# Recognition of PqqD by a nanobody

The target is coenzyme PQQ synthesis protein D (PqqD) from Oscillospiraceae.

Target sequence: MKIKEGYRIRKVGSKSVVVAPGGINFTGLITVNETGTFIWGMLEKGAETDEIVSALANECKVQPEKIEGDVIEFIKALKGAEILE

Starting nanobody, numbered sequentially along its chain: QWQLVESGGGLVQAGGSLRLSCTASGFTGRVRSFGWYRQTAGNEREWVAFILHDIMIAYADSVKGRFTISRDNAKNTVYLQMNSLKPEDTAVYYCAADAGSRSDEEHWGQGTPVTVSS

Predicted complex (target, then binder):
């Protein structure tokens, strides 16, 4: 799974916003915290769910089971918004 | 057994505002995510907005900048503040929630109708 070309992420204060292709809109389609930014960064490079869960669990120093549902829901939201290829 | 209870719908003139609420009644844990959807007659439900813990907030292009999703974790309640309403926002609005239960069982509210008159 990979983020479609043209989507960018921009830091705005304590959060980050996703900017759609061809738009200049600081309101953003999606806003994420540091956890969301980590997941987004892996999807920019291309990653599968299990790779993201393992990397995030290690980064946060938690068991994978604690955050797996969050990763799944994050990916589901991006698929619903048609941002993933 | 728990359920989603929506409120706040109604009739409003274009340019007006409404605030929808949806409470996960009977649930004692923390709801993972909430979503708002809407449906007009003869069409499939359309995703509107989504909130996942403090990790992500997302909006459909058609509502960004006008609608704001928020949640109150103490009440297991999600809100949709709808500003600058347009006649094309007329729909039945549904909330949905994922509490980490079975994957083939999504919890949906009964819907709250919103009519935006010109």
């Amino acid at each position: 799974m990979k983020i479609k070309e043209g989507y960018r992420i921009r830091k705005v204060g304590s959060k980050s916003v996703v900017v759609a292709p061809g738009g200049i809109n600081f309101t953003g389609l999606i806003t994420v915290n540091e956890t969301g930014t980590f997941i987004w960064g892996m999807l920019e490079k291309g990653a599968e769910t299990d790779e993201i869960v393992s990397a995030l669990a290690n980064e946060c120093k938690v068991q994978p089971e604690k955050i797996e549902g969050d990763v799944i829901e994050f990916i589901k939201a991006l698929k619903g918004a048609e941002i993933l290829e | 057994q728990w359920q989603l209870v929506e409120s706040g719908g109604g009739l409003v003139q274009a340019g007006g505002s409404l605030r929808l609420s949806c409470t996960a009644s009977g649930f004692t844990g923390r709801v993972r995510s909430f979503g708002w959807y809407r449906q007009t007659a003869g069409n499939e439900r359309e995703w509107v907005a989504f909130i996942l813990h403090d990790i992500m907030i997302a909006y459909a292009d058609s509502v960004k900048g006008r609608f704001t999703i928020s949640r109150d974790n103490a009440k297991n309640t999600v809100y949709l503040q709808m500003n600058s309403l347009k006649p094309e926002d007329t729909a039945v609005y549904y909330c949905a929630a994922d509490a980490g239960s079975r994957s083939d069982e999504e919890h949906w509210g009964q819907g709250t109708p919103v009519t935006v008159s010109s």

All structures and binding changes described here are computational predictions, not experimental observations.

## 1. I55→R/D98→E

Binder I55, in CDR2, pairs its backbone with target N33 and rests against T35, D70 and F74. Binder D98, in CDR3, lies against the like-charged target E73. With both mutations, predicted binding falls far below that of the starting design, which remains the incumbent. No reliable complex emerges. Forcing a charge against target F74 is a plausible cause, although the two effects cannot be separated.

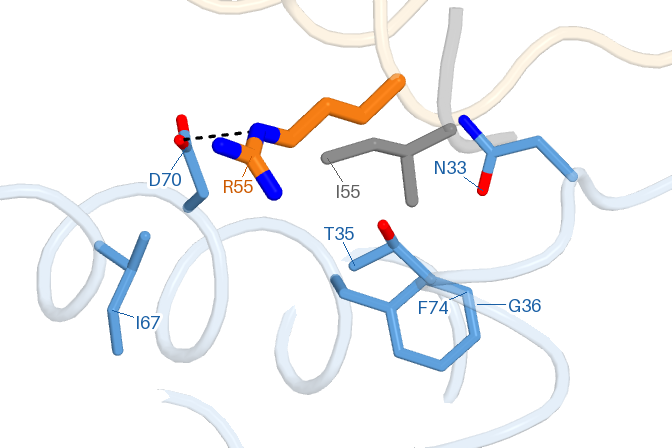
I55→R near target N33, T35, D70 and F74, with the old side chain gray, the new one orange and target residues blue. These views use one predicted model apiece and draw its polar contacts as dashes; some don't hold up in repeat predictions, and the text doesn't count them.

## 2. R32→Y/H53→N/A99→T/D104→E

Binder R32 (CDR1) forms a salt bridge with target D70, and binder H53 (CDR2) hydrogen-bonds to it; the two CDR3 residues have no stable contacts. Versus the incumbent, this candidate is predicted to bind about equally well and is set aside. Binder Y32 lies over target G69, D70 and E73, while binder N53 keeps the hydrogen bond. New hydrogen bonds elsewhere may offset the lost salt bridges to target D70 and K76.

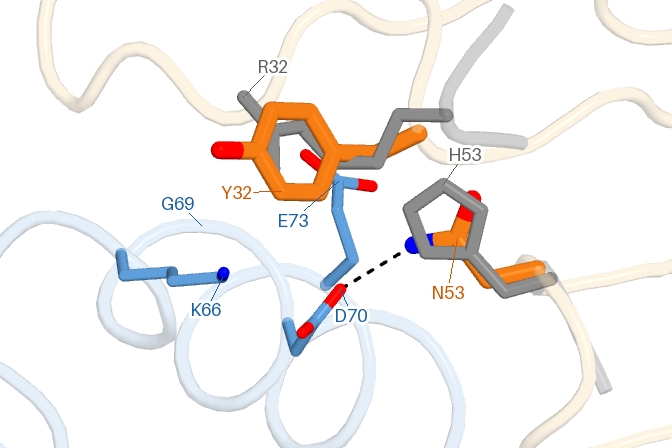
R32→Y/H53→N beside target K66, G69, D70 and E73.

## 3. L52→K/I55→Q

Binder L52 and I55 both cover target D70 and F74, and the leucine also reaches E73. When these mutations enter CDR2, predicted affinity falls steeply. The model finds no convincing binding mode, probably because polar groups are costly to strip of water beside a phenyl ring.

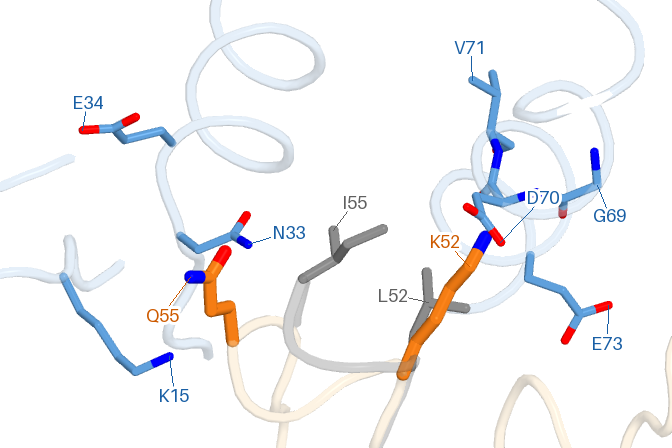
L52→K/I55→Q, overlaid on the earlier pose, near target N33, D70 and E73.

## 4. H53→R

Binder H53 offers a hydrogen bond to D70, on a target helix. The mutation pushes predicted binding upward, and this candidate becomes the incumbent. The arginine lies against target D70 and forms a salt bridge with it. Reach and a dependable positive charge likely suit the carboxylate better than a mostly neutral histidine does.

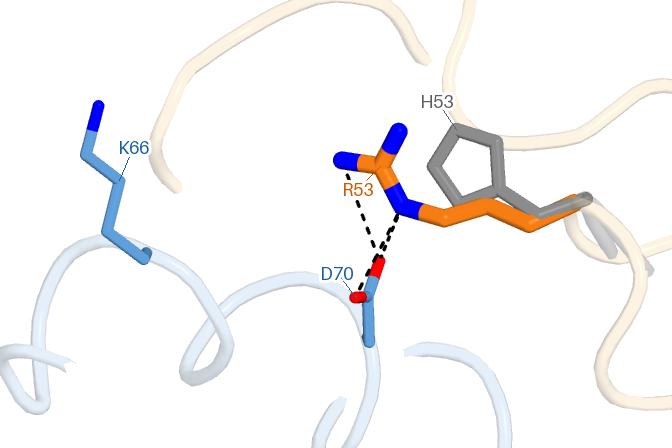
H53→R with target K66 and D70.

## 5. I55→V/S103→H

Binder I55 sits against target T35, D70 and F74, while binder S103 in CDR3 only grazes target I72, E73 and K76. The prediction amounts to a neutral change, and the incumbent stays. The valine keeps the backbone bond to target N33 and the packing against T35 and F74; the histidine finds no lasting partner. Valine shares isoleucine's β-branched shape, which may preserve the fit.

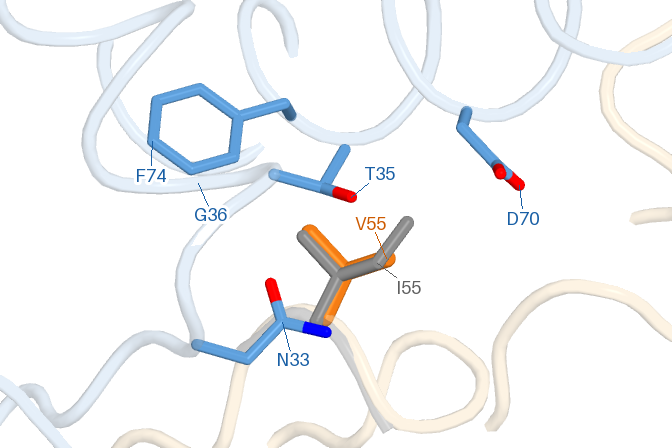
I55→V among target N33, T35, D70 and F74.

## 6. G29→I/V31→P

Neither of these CDR1 residues holds a contact with the target. The mutations are expected to make a tighter binder, and both are carried forward. The new side chains also stay off the target. Nearby contacts shift, with binder R32 bonding to the backbone of target K66, but the same shifts bring no gain in candidate 5. A stiffer loop is a possible explanation that the contacts cannot establish.

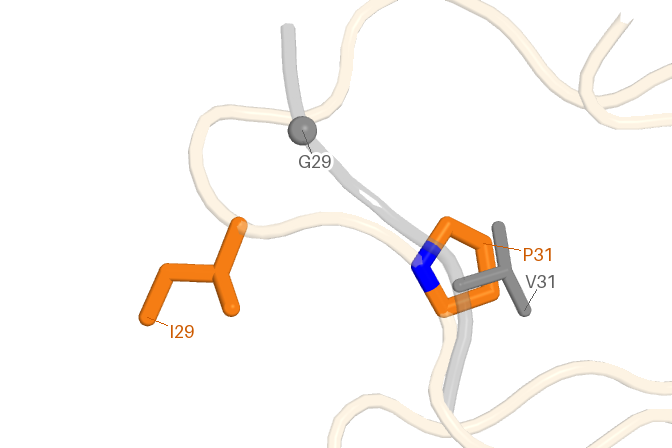
G29→I/V31→P, with the old binder overlaid on the new pose and no target residue near enough to draw.

## 7. I57→H/D98→K/S101→G/E105→P

Binder I57 pairs its backbone with target T31. In CDR3, D98 adjoins target E73 and bridges to target K76, S101 brushes target I72, and E105 has no regular partner. Predicted binding is up with these four mutations, and all pass into the incumbent.

Binder H57 keeps the backbone pairing, and the backbone of binder G101 bonds to target K76. Binder K98 removes the charge conflict with target E73 but creates one with K76. That exchange or the new bond may help, but no mutation can be credited individually.

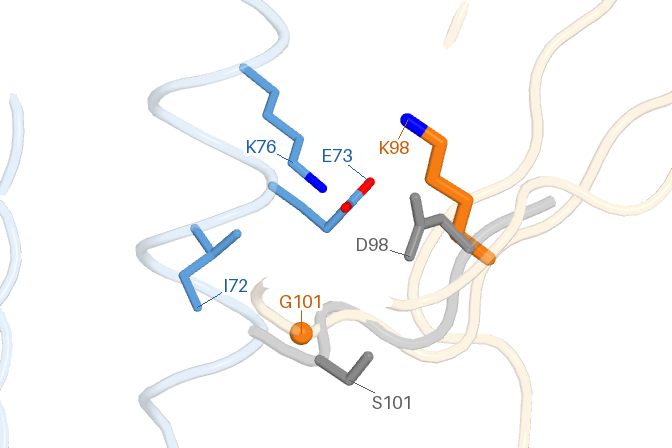
D98→K/S101→G beside target I72, E73 and K76.

## 8. Y59→M

Binder Y59, in CDR2, meets target strand residue L29 through both a backbone hydrogen bond and packing. Versus the incumbent, the methionine variant is modelled to bind worse. The backbone bond survives but the packing does not, and contacts with target N33 thin out. A broad ring probably covers the leucine better than a flexible chain.

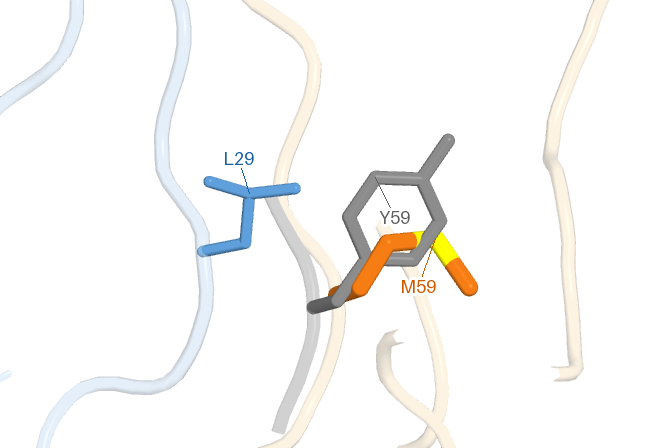
Y59→M next to target L29.

## 9. F50→W/L52→R/D54→I/G100→N

On the binder, F50 touches target A77, L52 covers target D70, E73 and F74, D54 bonds to target N33, and G100 skims the target helix. With all four replaced, computed affinity drops sharply. No dependable pose remains to explain the loss, though added bulk and a charge near target F74 are reasonable suspects.

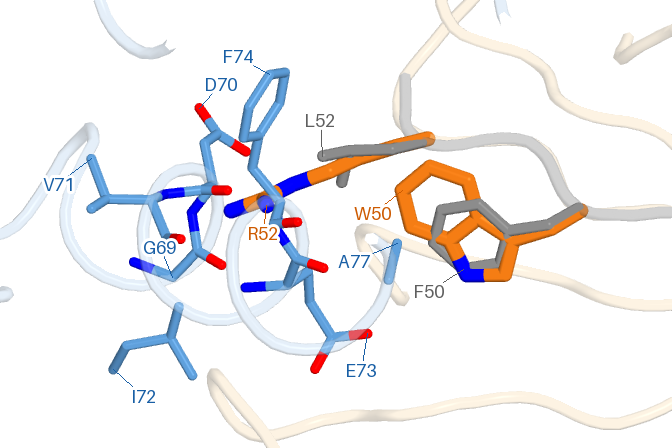
F50→W/L52→R, overlaid on the earlier pose, near target D70, E73, F74 and A77.

## 10. H57→Y

Binder H57, in CDR2, holds target strand residue T31 backbone to backbone. Tyrosine pushes predicted binding downward. The pairing persists, and the only contact lost is between binder framework residue K64 and target G28. The contacts offer no clear explanation.

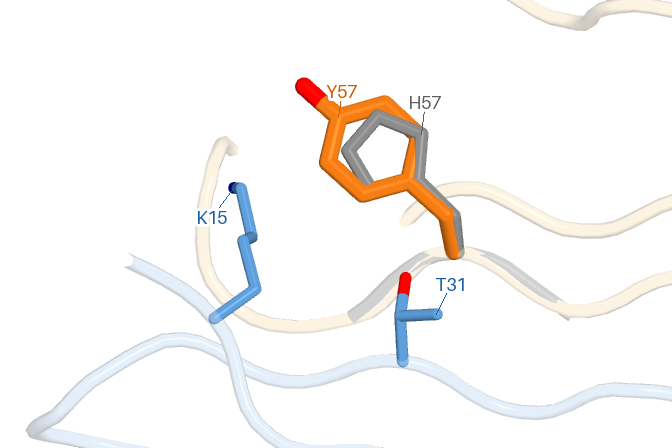
H57→Y with target K15 and T31.

## 11. I55→L

In the incumbent, I55 nestles among target N33, T35, D70 and F74. Its isomer is a large predicted setback. Leucine retains the backbone bond but loses target F74, and binder R32 loses its salt bridge to target D70. Moving the branch point outward appears to spoil the fit despite similar hydrophobicity.

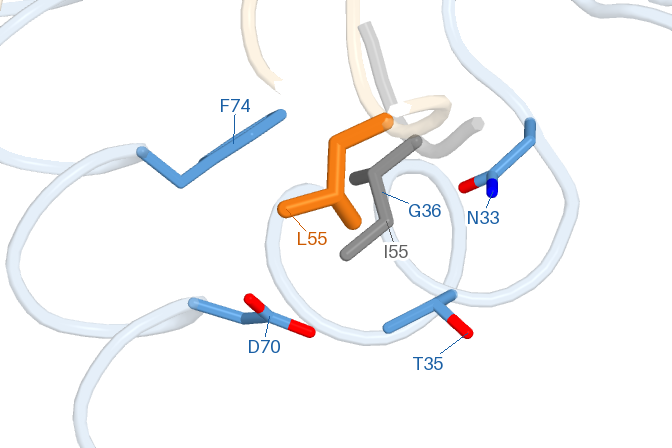
I55→L among target N33, T35, D70 and F74.

## 12. R32→H/A58→L

Binder R32 engages target K66, G69 and D70, whereas binder A58 in CDR2 scarcely reaches target L29 and I30. The pair is expected to make a much looser binder. The leucine gains packing against target I30, A77 and A81, but the histidine holds no contact. The lost arginine interactions may outweigh the gain, or the leucine may crowd the interface.

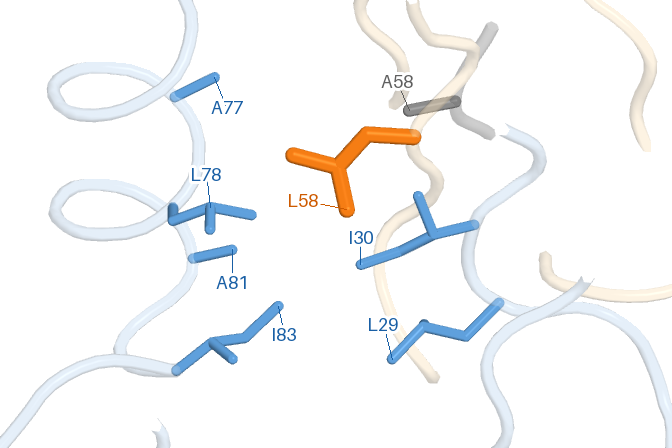
A58→L near target L29, I30, A77 and A81.

## 13. L52→Y/D54→G/M56→E/Y59→L

Binder M56 lies among target I30, V32, F74 and A77, between strand and helix. The other three CDR2 residues contact the target's helix, N33 and L29, respectively. Predicted binding is far down on the incumbent, and the complex cannot be placed with confidence. Burying glutamate in a nonpolar hollow is a likely liability, though any of the four may contribute.

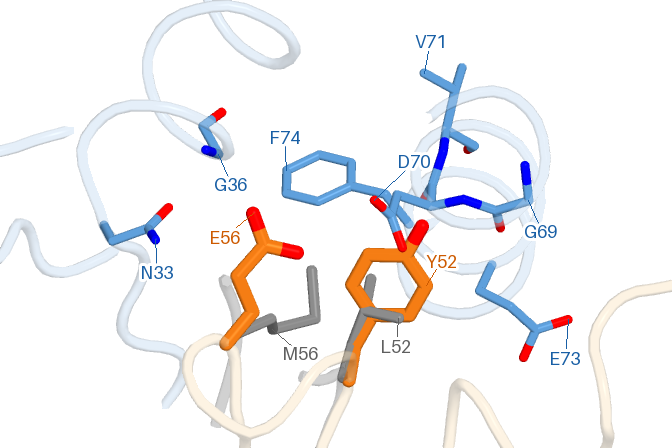
L52→Y/M56→E, overlaid on the earlier pose, near target N33, D70, E73 and F74.

## 14. R32→N/F50→M/Y59→I/G100→Y

Binder R32 bridges to target D70, binder F50 and Y59 cover target A77 and L29, and binder G100 makes only glancing contact. Versus the incumbent, this candidate is predicted to bind far worse. The asparagine hydrogen-bonds to target G69 and D70, the methionine still meets A77, and the isoleucine keeps only the backbone bond to L29. Losing both an ion pair and ring packing may account for the fall.

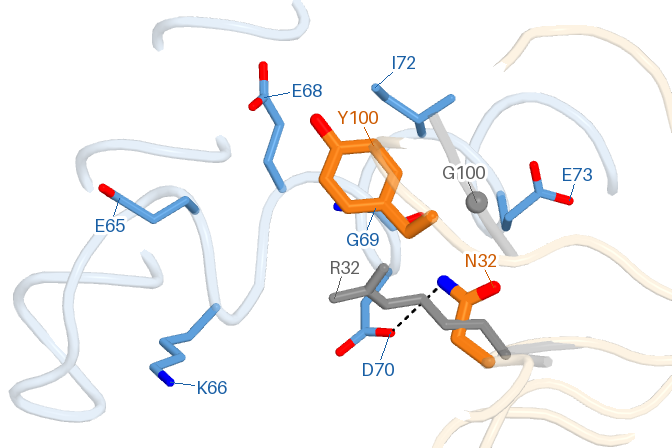
R32→N/G100→Y near target E65, G69, D70 and E73.

## 15. R53→N/H57→T/A99→T/E106→P

Binder R53 forms an ion pair with target D70, and binder H57 pairs with target T31; the two CDR3 residues lack stable contacts. When these mutations are introduced, modelled affinity falls. The backbone pairing remains, but the asparagine offers target D70 only a hydrogen bond. This agrees with the preference for charge inferred from candidate 4, without isolating it.

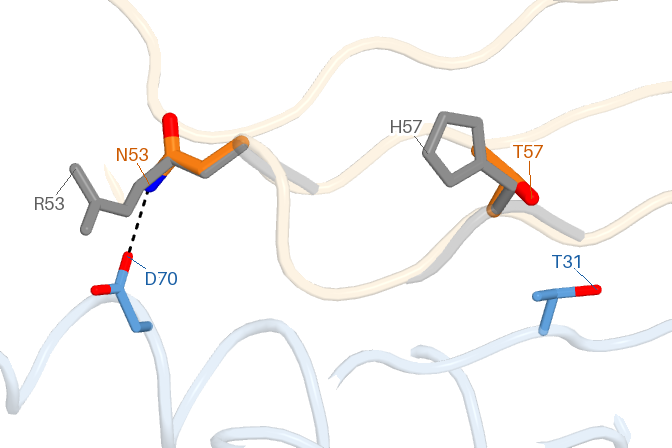
R53→N/H57→T with target D70 and T31.

## 16. M56→I/R102→T

Binder M56 spans target I30, V32, F74 and A77, and binder R102 in CDR3 forms salt bridges with target D50 and E68. Together the mutations drive predicted binding steeply downward. The isoleucine reaches only target F74, and the threonine merely grazes K76. Poorer filling of the hollow and the missing charge are both plausible causes.

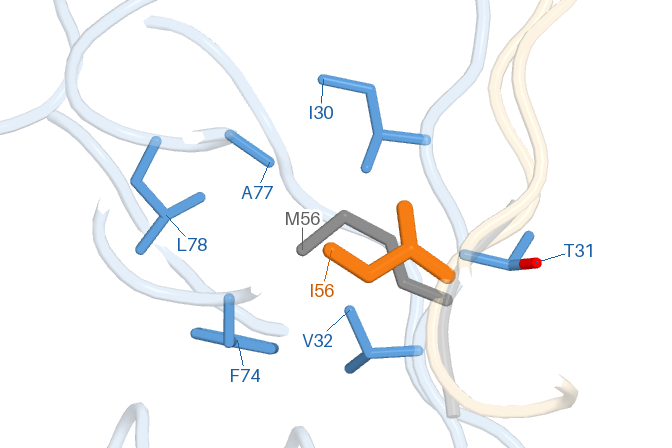
M56→I among target I30, V32, F74 and A77.

## 17. I55→M

Binder I55 contacts target N33, T35, D70 and F74. Methionine here is a major computed setback. It touches the same residues, and only a bond from binder K64 to the backbone of target T27 disappears, so the contacts do not explain the size of the loss. Alongside valine and leucine, the result suggests a need for β-branching.

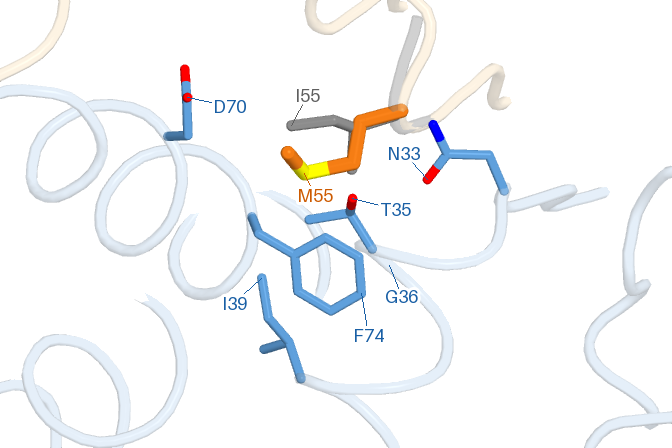
I55→M among target N33, T35, I39, D70 and F74.

## 18. R32→Y/R102→V

Both binder arginines meet carboxylates: R32 pairs with target D70, and R102 with target D50 and E68. Replacing them is expected to give a looser binder. The salt bridges vanish, and the tyrosine has no lasting contact. In candidate 2 the same tyrosine lies on the helix with no net penalty, so its cost may depend on context, or the loss here may come mainly from binder position 102.

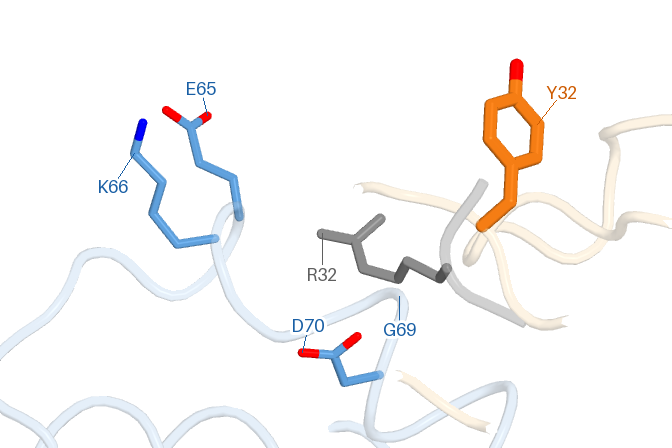
R32→Y near target E65, K66, G69 and D70.

## 19. D54→N/R102→Y

Binder D54 bonds to target N33 through both backbone and side chain, while binder R102 bridges to target D50 and E68. With these mutations, predicted binding is far below the incumbent's. The asparagine keeps only the backbone bond, and the tyrosine just brushes target K76. The lost polar interactions probably matter, in unknown proportions.

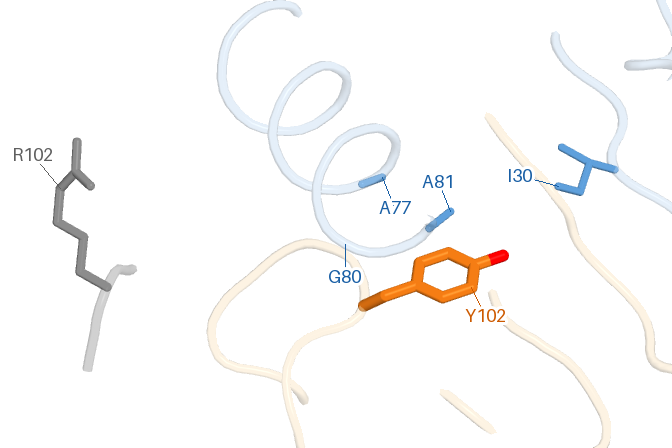
R102→Y, with the old binder overlaid on the new pose and target I30, A77, G80 and A81 drawn.

## What the predictions favor

The best design is candidate 7, which carries G29→I/V31→P/H53→R/I57→H/D98→K/S101→G/E105→P. It is predicted to bind far better than the starting nanobody, with a confidently modelled interface.

Final sequence: QWQLVESGGGLVQAGGSLRLSCTASGFTIRPRSFGWYRQTAGNEREWVAFILRDIMHAYADSVKGRFTISRDNAKNTVYLQMNSLKPEDTAVYYCAAKAGGRSDPEHWGQGTPVTVSS

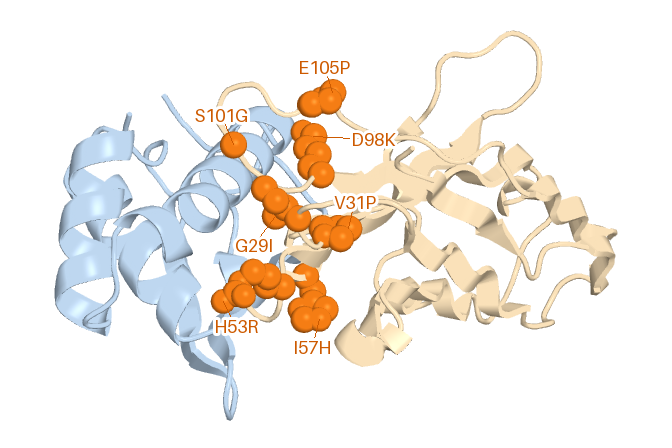
The final complex, with the target pale blue, the binder pale orange and side chains that differ from the start as orange spheres.

The predictions favor a CDR2 whose backbone pairs with target N33, T31 and L29 through binder positions 55, 57 and 59, and whose nonpolar side chains fit closely around target F74. Binder position 55 prefers a β-branched residue, isoleucine or apparently valine. Leucine at 52 and methionine at 56 look worth keeping, although they are only ever replaced in combination. Tyrosine outperforms methionine at 59, and histidine outperforms tyrosine at 57.

Around this core, the predictions favor arginines facing the target's acids: binder R32 and R53 at target D70, and binder R102 at target D50 and E68. The evidence is cleanest for R53. Binder D54 adds a side-chain bond to target N33, and binder I29 and P31 help as a pair without touching the target.

The changes to avoid are charged or polar groups in the nonpolar core, leucine or methionine at binder position 55, and neutral replacements for the interface arginines.